# Mutations in a minibinder against a nucleoside triphosphate pyrophosphohydrolase

Target sequence, from a Roseobacteraceae nucleoside triphosphate pyrophosphohydrolase: MTTTYEEFSGAKIALIEGTRVVTYLRDNKPEIPFPGLWDLAGGGQENSETPEQCALRETKEEFGLDIDASRVVWRERCQAFTDTTKHSYFLVAHITPTEIATICFGDEGQYWQMMEIEAFLSHPKAIPQLQERLARFLSSQNC

Starting minibinder, 63 residues: MSEEEREEEIEYLERWLANLENLLPHLEEQFEKNGDSNPLLRRAIRRIREAIVEIRDEIRELQ

Predicted starting complex, target first:
């Protein structure tokens, strides 16, 4: 038996412009994970997507941004939060002020904003695993 | 603020503090290796240090 694709739980992507990152505030519903926490673009794997395809599909769905996979500059394989037998991916891509101006936020979440990266990293209500992942990206870069 | 609300706020602040205290050493280690070559990292470290002080003060005032 041969597997034609990699199974993973999901992919998140930090969409960075200068010192800021695209964020959104999750719905504050008790039945969902991380209710009321600041989150990044991304979501669960569908079909046989690559991590880039997954994160960028979610980016289009949530923010209306159509970003090519060649824009991804960082790819980290991480342990999945909810299923220790699976893994997830953390990605980074750079976007432009023009692209930010085209953002059309969907209905999953309360609202979105460009957040200063240092504010996200120190935010009392941001998803901790994403703070760690973004910090790891920054630690690996000479920006 | 009720006593229950105060206790919940303290617990929340303590979790936030622990997260930042776990994150900060990793950033500081990398910053020492690179010096001032990463201004985003420097700003993040400064902000996190400030937040830690502010959180500790807030916890103290609520207790």
């Amino acid at each position: 038996m041969t597997t034609t694709y990699e199974e993973f739980s999901g992919a998140k992507i930090a969409l960075i412009e200068g010192t800021r990152v695209v964020t959104y505030l999750r719905d504050n519903k008790p039945e969902i994970p991380f209710p009321g926490l600041w989150d990044l673009a991304g979501g669960g794997q569908e079909n046989s997507e690559t991590p880039e395809q997954c994160a960028l599909r979610e980016t289009k769905e949530e923010f209306g941004l159509d970003i090519d996979a060649s824009r991804v500059v960082w790819r980290e394989r991480c342990q999945a939060f909810t299923d220790t037998t699976k893994h997830s991916y953390f990605l980074v891509a750079h976007i432009t002020p023009t692209e930010i101006a085209t953002i059309c936020f969907g209905d999953e979440g309360q609202y979105w904003q460009m957040m200063e990266i240092e504010a996200f990293l120190s935010h009392p209500k941001a998803i901790p695993q994403l703070q760690e992942r973004l910090a790891r990206f920054l630690s690996s870069q000479n920006c | 603020m009720s006593e229950e609300e105060r206790e919940e706020e303290i617990e929340y602040l303590e979790r936030w503090l622990a997260n930042l205290e776990n994150l900060l050493p990793h950033l500081e280690e990398q910053f020492e290796k690179n010096g001032d070559s990463n201004p985003l990292l420097r700003r993040a470290i400064r902000r996190i240090r400030e937040a830690i002080v502010e959180i500790r003060d807030e916890i103290r005032e609520l207790q």

The site lies mainly on two helices near the target's C terminus and their adjoining loops. The binder's first helix runs from the target's Pro124 loop past Ala135 to Ser139, and its connecting loop meets the target's tail at Gln141 and Cys143. Its second helix faces target Thr19, Ile117 and the acidic pair Glu116 and Glu118.

All structures and binding effects are computed rather than measured, and may be mistaken. Each trial mutates the best design so far, called the parent sequence, and is compared with it.

Trial 1. With p.His26Trp, predicted affinity falls. In the parent sequence, His26 of the first helix only grazes target Ser139, and with tryptophan the binder cannot be placed reliably. The larger ring may be hard to accommodate at this edge of the site.

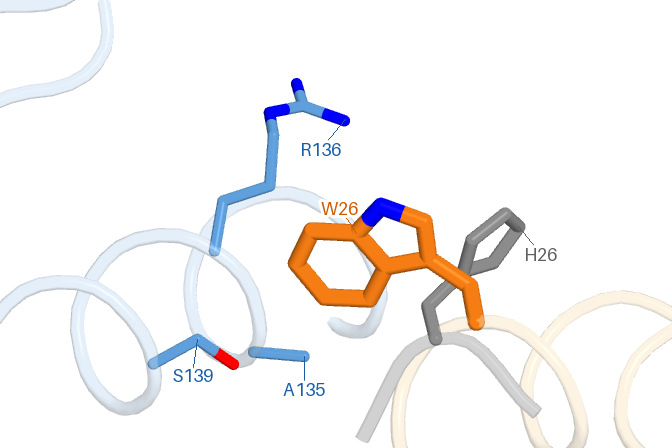
The p.His26Trp mutation, with the old side chain in gray, the new one in orange, and target Ala135, Arg136 and Ser139 in blue. In every panel, a dashed line is a polar contact in that particular model; the description keeps to bonds found in a majority of the models.

Trial 2. The p.Leu23Ala variant scores far below the parent sequence. Leu23, on the binder's first helix, rests against target Ala135, whereas the variant has no dependable bound position. Trimming leucine to a methyl group probably removes nonpolar bulk that helps seat the helix.

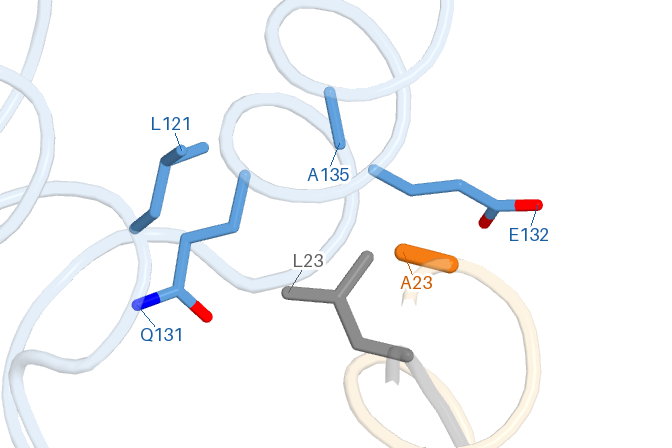
The p.Leu23Ala mutation with target Leu121, Gln131, Glu132 and Ala135.

Trial 3. The mutation p.Arg47Tyr is expected to hurt binding greatly. Arg47, on the binder's second helix, lies against target Glu118, and the tyrosine variant's placement is uncertain. A flexible, positive side chain plausibly suits this acidic neighbor better than a neutral ring, even without a salt bridge.

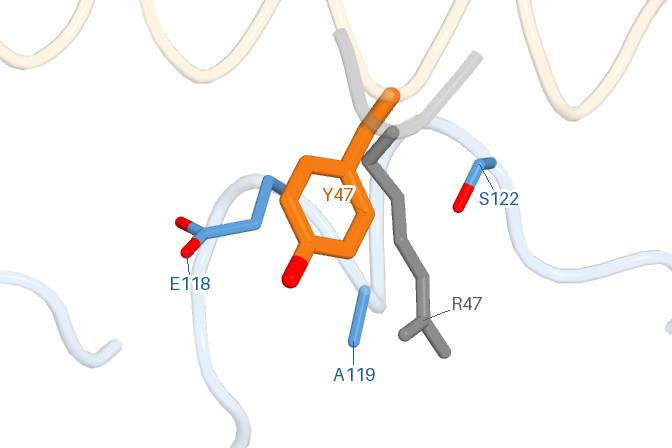
The p.Arg47Tyr mutation with target Glu118, Ala119 and Ser122.

Trial 4. For p.Arg43Ala, predicted affinity falls. From the binder's second helix, Arg43 touches target Thr19 and forms salt bridges with Glu116 and Glu118. Alanine has neither the charge nor the reach for these bridges, which may explain why no clear binding mode emerges.

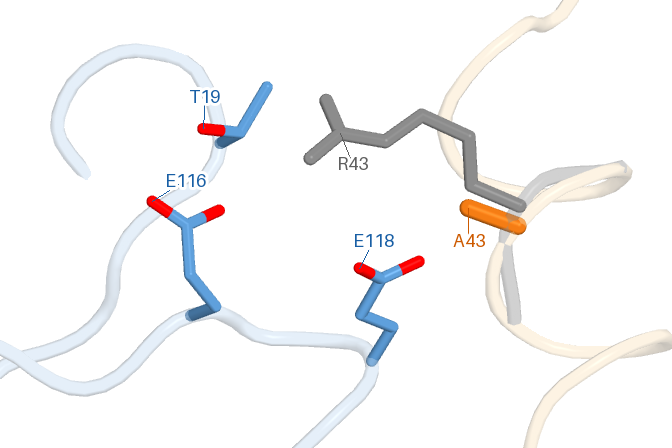
The p.Arg43Ala mutation with target Thr19, Glu116 and Glu118.

Trial 5. Introducing p.Arg43Gln makes predicted affinity fall sharply. Glutamine is fairly long and can hydrogen bond, but cannot form arginine's ion pairs with target Glu116 and Glu118. The complex becomes ill defined, suggesting that polarity alone is insufficient here.

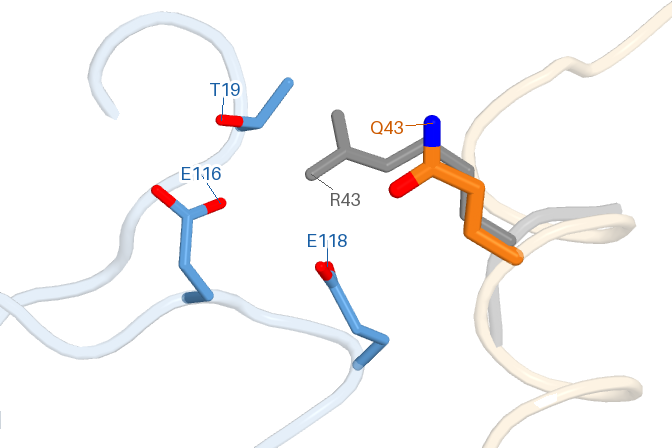
The p.Arg43Gln mutation with target Thr19, Glu116 and Glu118.

Trial 6. The pair p.Gln30His + p.Arg43Trp scores far below the parent sequence. It alters the first helix's contact with target Ser139 and replaces the salt-bridging arginine with a bulky, neutral ring. The variant has no reliable placement, and the contributions of the two mutations cannot be separated.

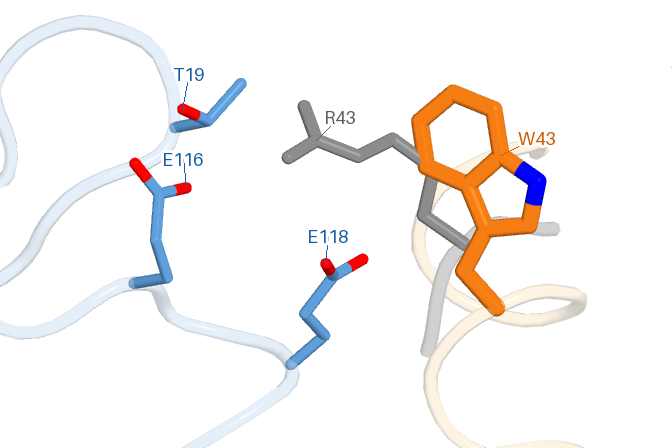
The p.Arg43Trp mutation with target Thr19, Glu116 and Glu118.

Trial 7. Combining p.Leu23Ala + p.Ser37Ala is expected to hurt considerably. Binder Leu23 meets target Ala135 and loop residue Ser37 brushes target Cys143, but the variant's contacts are uncertain. Since p.Leu23Ala alone already causes a large predicted loss, this says little about Ser37.

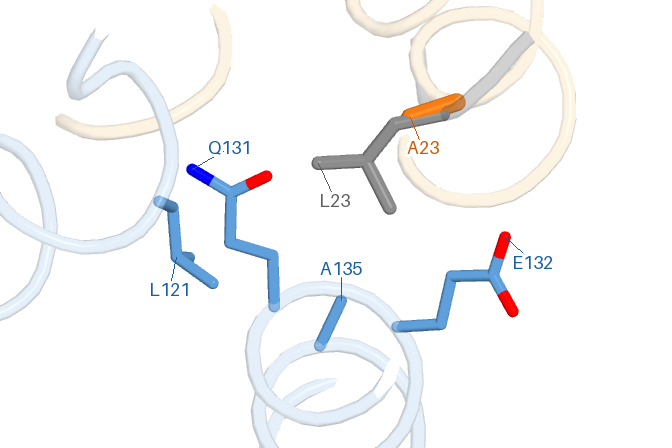
The p.Leu23Ala mutation, with the variant overlaid on the earlier design's pose, beside target Leu121, Gln131, Glu132 and Ala135.

Trial 8. With p.Leu27Phe, predicted affinity falls steeply. Binder Leu27 sits one helical turn from Leu23 and shares its contact with target Ala135. Phenylalanine preserves hydrophobicity yet yields no convincing complex, perhaps because its rigid ring fits poorly between the helices.

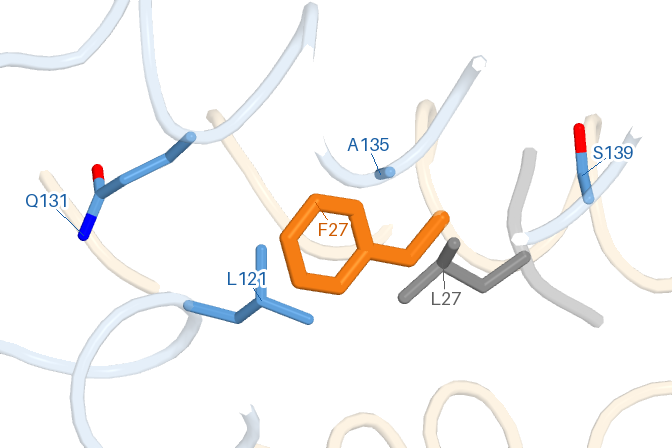
The p.Leu27Phe mutation with target Leu121, Gln131, Ala135 and Ser139.

Trial 9. The p.Gln30Asp + p.Asn38Gln variant scores far below the parent sequence. Binder Gln30 touches target Ser139, while loop residue Asn38 hydrogen bonds to the target's Gln141 backbone and contacts Cys143. The variant's position is unresolved. Either a shorter, charged residue at 30 or a longer amide at 38 could be responsible.

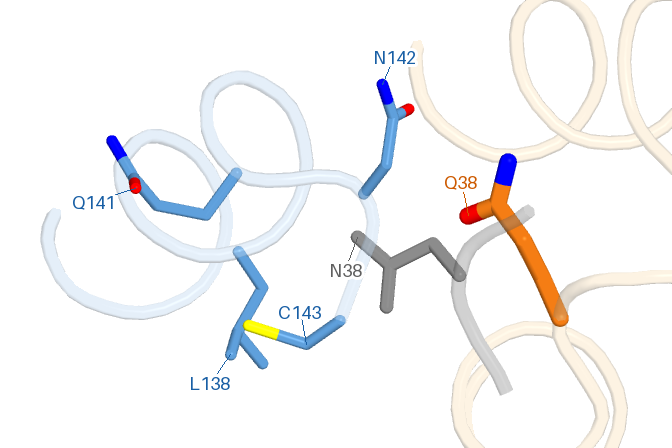
The p.Asn38Gln mutation with target Leu138, Gln141, Asn142 and Cys143.

Trial 10. With p.Trp16Phe, predicted affinity rises, and the variant becomes the parent sequence. Trp16, on the binder's first helix, hydrogen bonds to the target's Ser122 backbone and lies against His123 and Pro124. Phenylalanine keeps only the Pro124 contact, and binder Tyr12 loses its own packing against that proline. The smaller ring may sit more comfortably, but the contacts do not explain the gain.

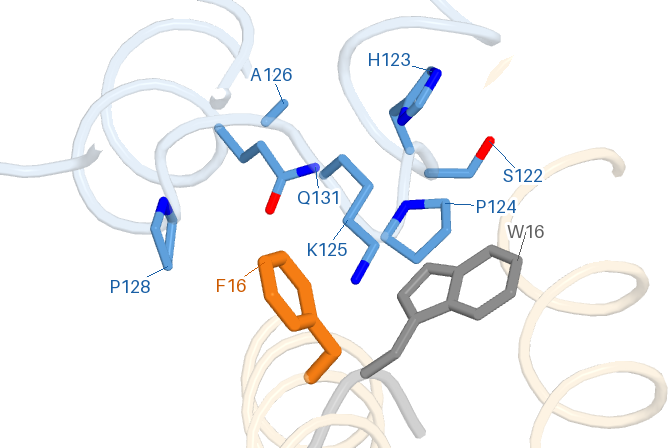
The p.Trp16Phe mutation with target residues including Ser122, His123 and Pro124.

Trial 11. The mutation p.Phe16Arg is expected to hurt greatly, so phenylalanine stays. The aromatic ring against target Pro124 gives way to a flexible, charged chain, and the binder's placement becomes doubtful. In this sequence context, arginine apparently cannot replace that nonpolar contact.

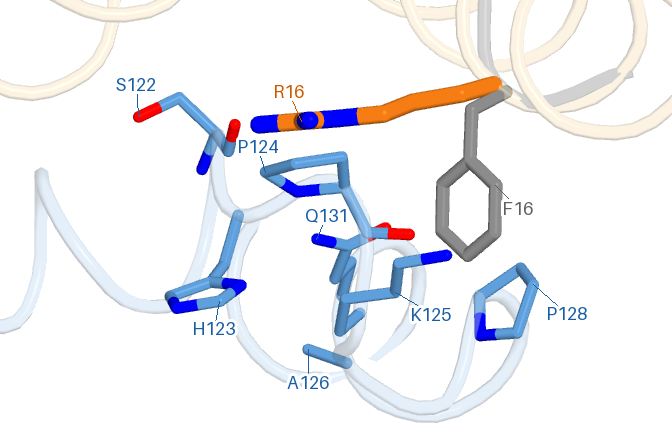
The p.Phe16Arg variant overlaid on the earlier design's pose, with target residues including Ser122, His123 and Pro124.

Trial 12. For p.Arg47Met, predicted affinity falls sharply. Methionine offers a long, flexible chain in place of the arginine beside target Glu118, yet gives no trustworthy bound arrangement. Together with the tyrosine result, this suggests that positive charge matters at binder position 47.

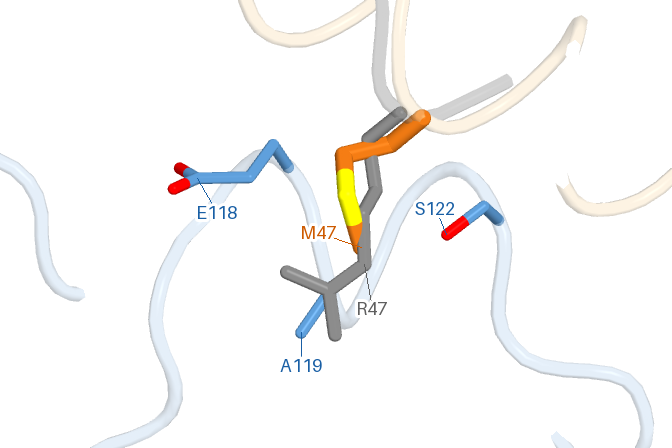
The p.Arg47Met mutation with target Glu118, Ala119 and Ser122.

Trial 13. The combination p.Arg43Asn + p.Arg47Gly scores far below the parent sequence. Both binder arginines facing target Glu118 are removed, and the interface cannot be modelled with confidence. Lost charge is a likely cause, and glycine may also loosen the helix, but neither mutation is isolated.

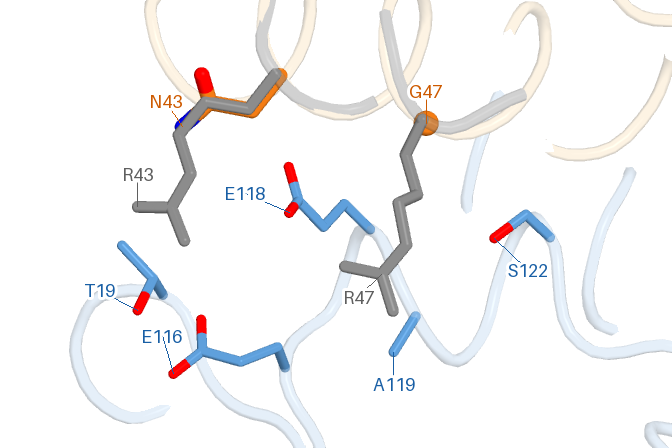
The p.Arg43Asn + p.Arg47Gly mutations with target Thr19, Glu116, Glu118, Ala119 and Ser122.

Trial 14. Together, p.Ser37Thr + p.Arg43Ala are expected to hurt. Ser37 rests against target Cys143 in this parent sequence, whereas threonine only skims it. Binder Ala43 still touches target Glu118, but the salt bridges and the Thr19 contact disappear. The missing ion pairs probably matter, although the loop mutation may contribute.

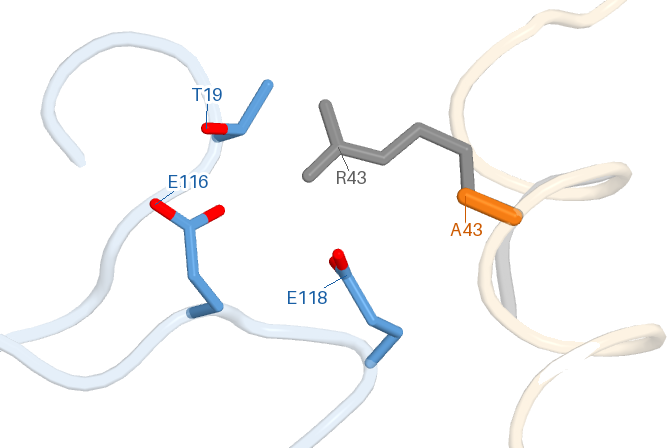
The p.Arg43Ala mutation with target Thr19, Glu116 and Glu118.

Trial 15. With p.Arg43Glu, predicted affinity falls steeply. A negative side chain replaces the positive partner of target Glu116 and Glu118, and no definite binding mode remains. Repulsion among the carboxylates is a plausible reason.

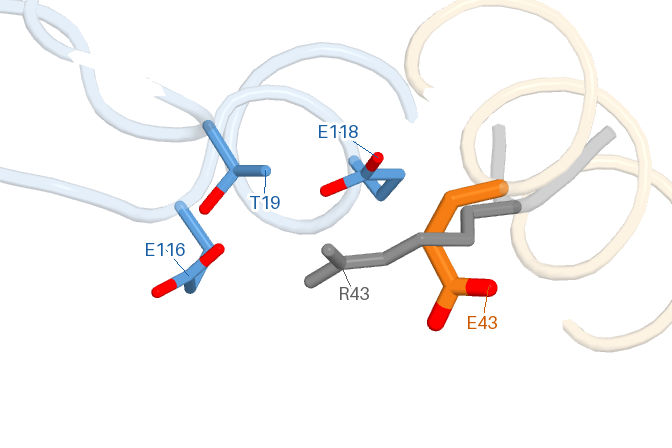
The p.Arg43Glu mutation with target Thr19, Glu116 and Glu118.

Trial 16. Made alone in the Phe16 background, p.Arg43Ala scores far below the parent sequence. Alanine again cannot pair with the target's glutamates, and the binder's position is uncertain. Phe16 does not appear to ease the dependence on Arg43.

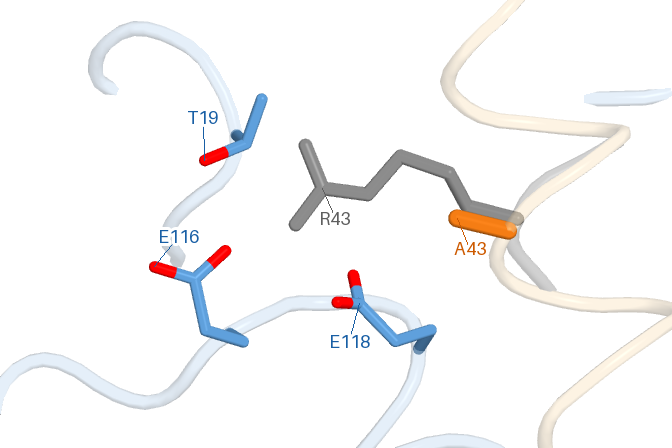
The p.Arg43Ala mutation with target Thr19, Glu116 and Glu118.

Trial 17. With p.Phe16Arg + p.Leu23Ile, predicted affinity rises sharply, and both mutations enter the parent sequence. Binder Arg16 keeps the contact with target Pro124 and adds a hydrogen bond to the Ser122 backbone. Where leucine meets only target Ala135, Ile23 also reaches Gln131 and Glu132. New hydrogen bonds join binder Asn19 to target Gln131, the binder's His26 backbone to target Ser139, and binder Gln30 to the target's Gln141 backbone. In exchange, binder Asn38 loses a hydrogen bond to the target's Leu138 backbone, and binder Leu40 leaves target Thr19 and Leu138. Because p.Phe16Arg alone scores poorly, the beta-branched isoleucine may reseat the first helix in a way that suits arginine. Isoleucine is not tested alone, so the gain belongs to the pair.

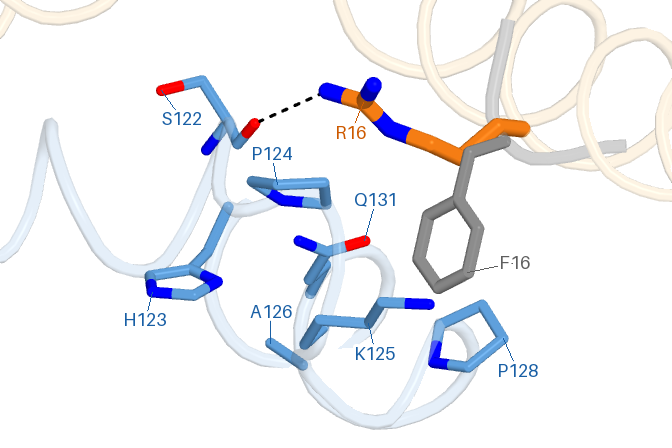
The p.Phe16Arg mutation with target residues including Ser122, Pro124 and Gln131.

Trial 18. In the Arg16 and Ile23 background, p.Arg43Ala is expected to hurt greatly. Here binder Arg43 forms a salt bridge only with target Glu118. Alanine still touches that residue, but the bridge is gone and the binder sits differently, suggesting that the ion pair helps set its orientation.

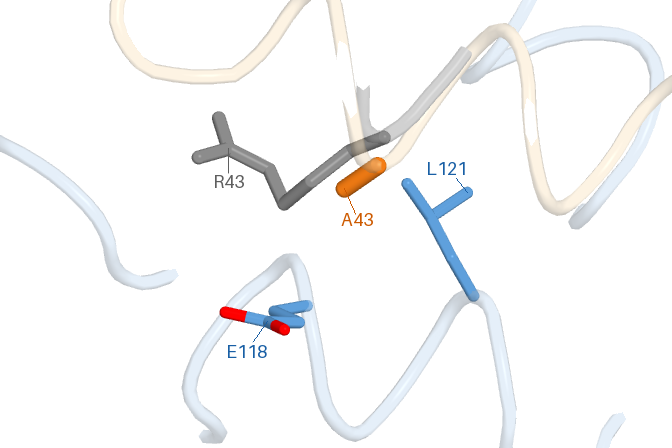
The p.Arg43Ala mutation, with the old binder overlaid on the new pose, beside target Glu118 and Leu121.

The best design carries p.Trp16Arg + p.Leu23Ile relative to the start, scores far above it, and has a confidently predicted interface.

Final sequence: MSEEEREEEIEYLERRLANLENILPHLEEQFEKNGDSNPLLRRAIRRIREAIVEIRDEIRELQ

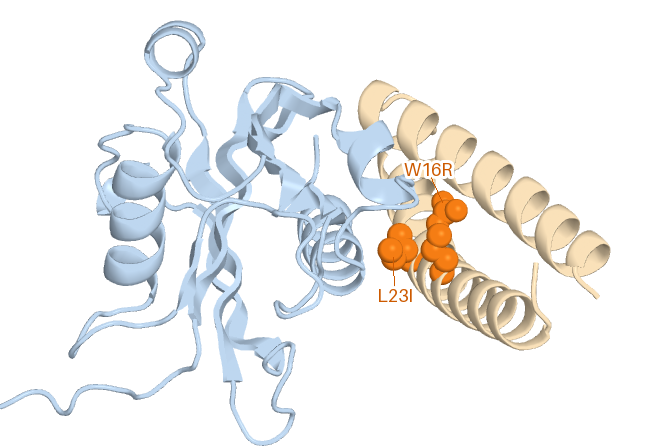
The whole final complex, with the target in pale blue, the binder in pale orange, and side chains that differ from the start as orange spheres.

Against this target, the predictions favor arginine at binder positions 43 and 47, facing the acidic patch around target Glu118. Every variant that replaces either scores lower, whether the substitute is small, polar, hydrophobic or acidic. Nearby, binder Leu40 supplies a nonpolar contact with target Ile117.

On the first helix, the predictions favor branched aliphatic side chains over target Ala135, with Ile23 and Leu27 in the best design. At binder position 16, beside target Pro124, they prefer phenylalanine when position 23 is leucine, while arginine scores best when accompanied by Ile23. Polar binder residues Tyr12, Asn19, Asn22 and Gln30 add modelled hydrogen bonds to target Pro124, Gln131, Glu132 and Gln141, respectively, though their individual value is untested. The predictions disfavor shrinking position 23 to alanine, placing larger aromatic rings at 26 or 27 and, most consistently, giving up the positive charges opposite target Glu118.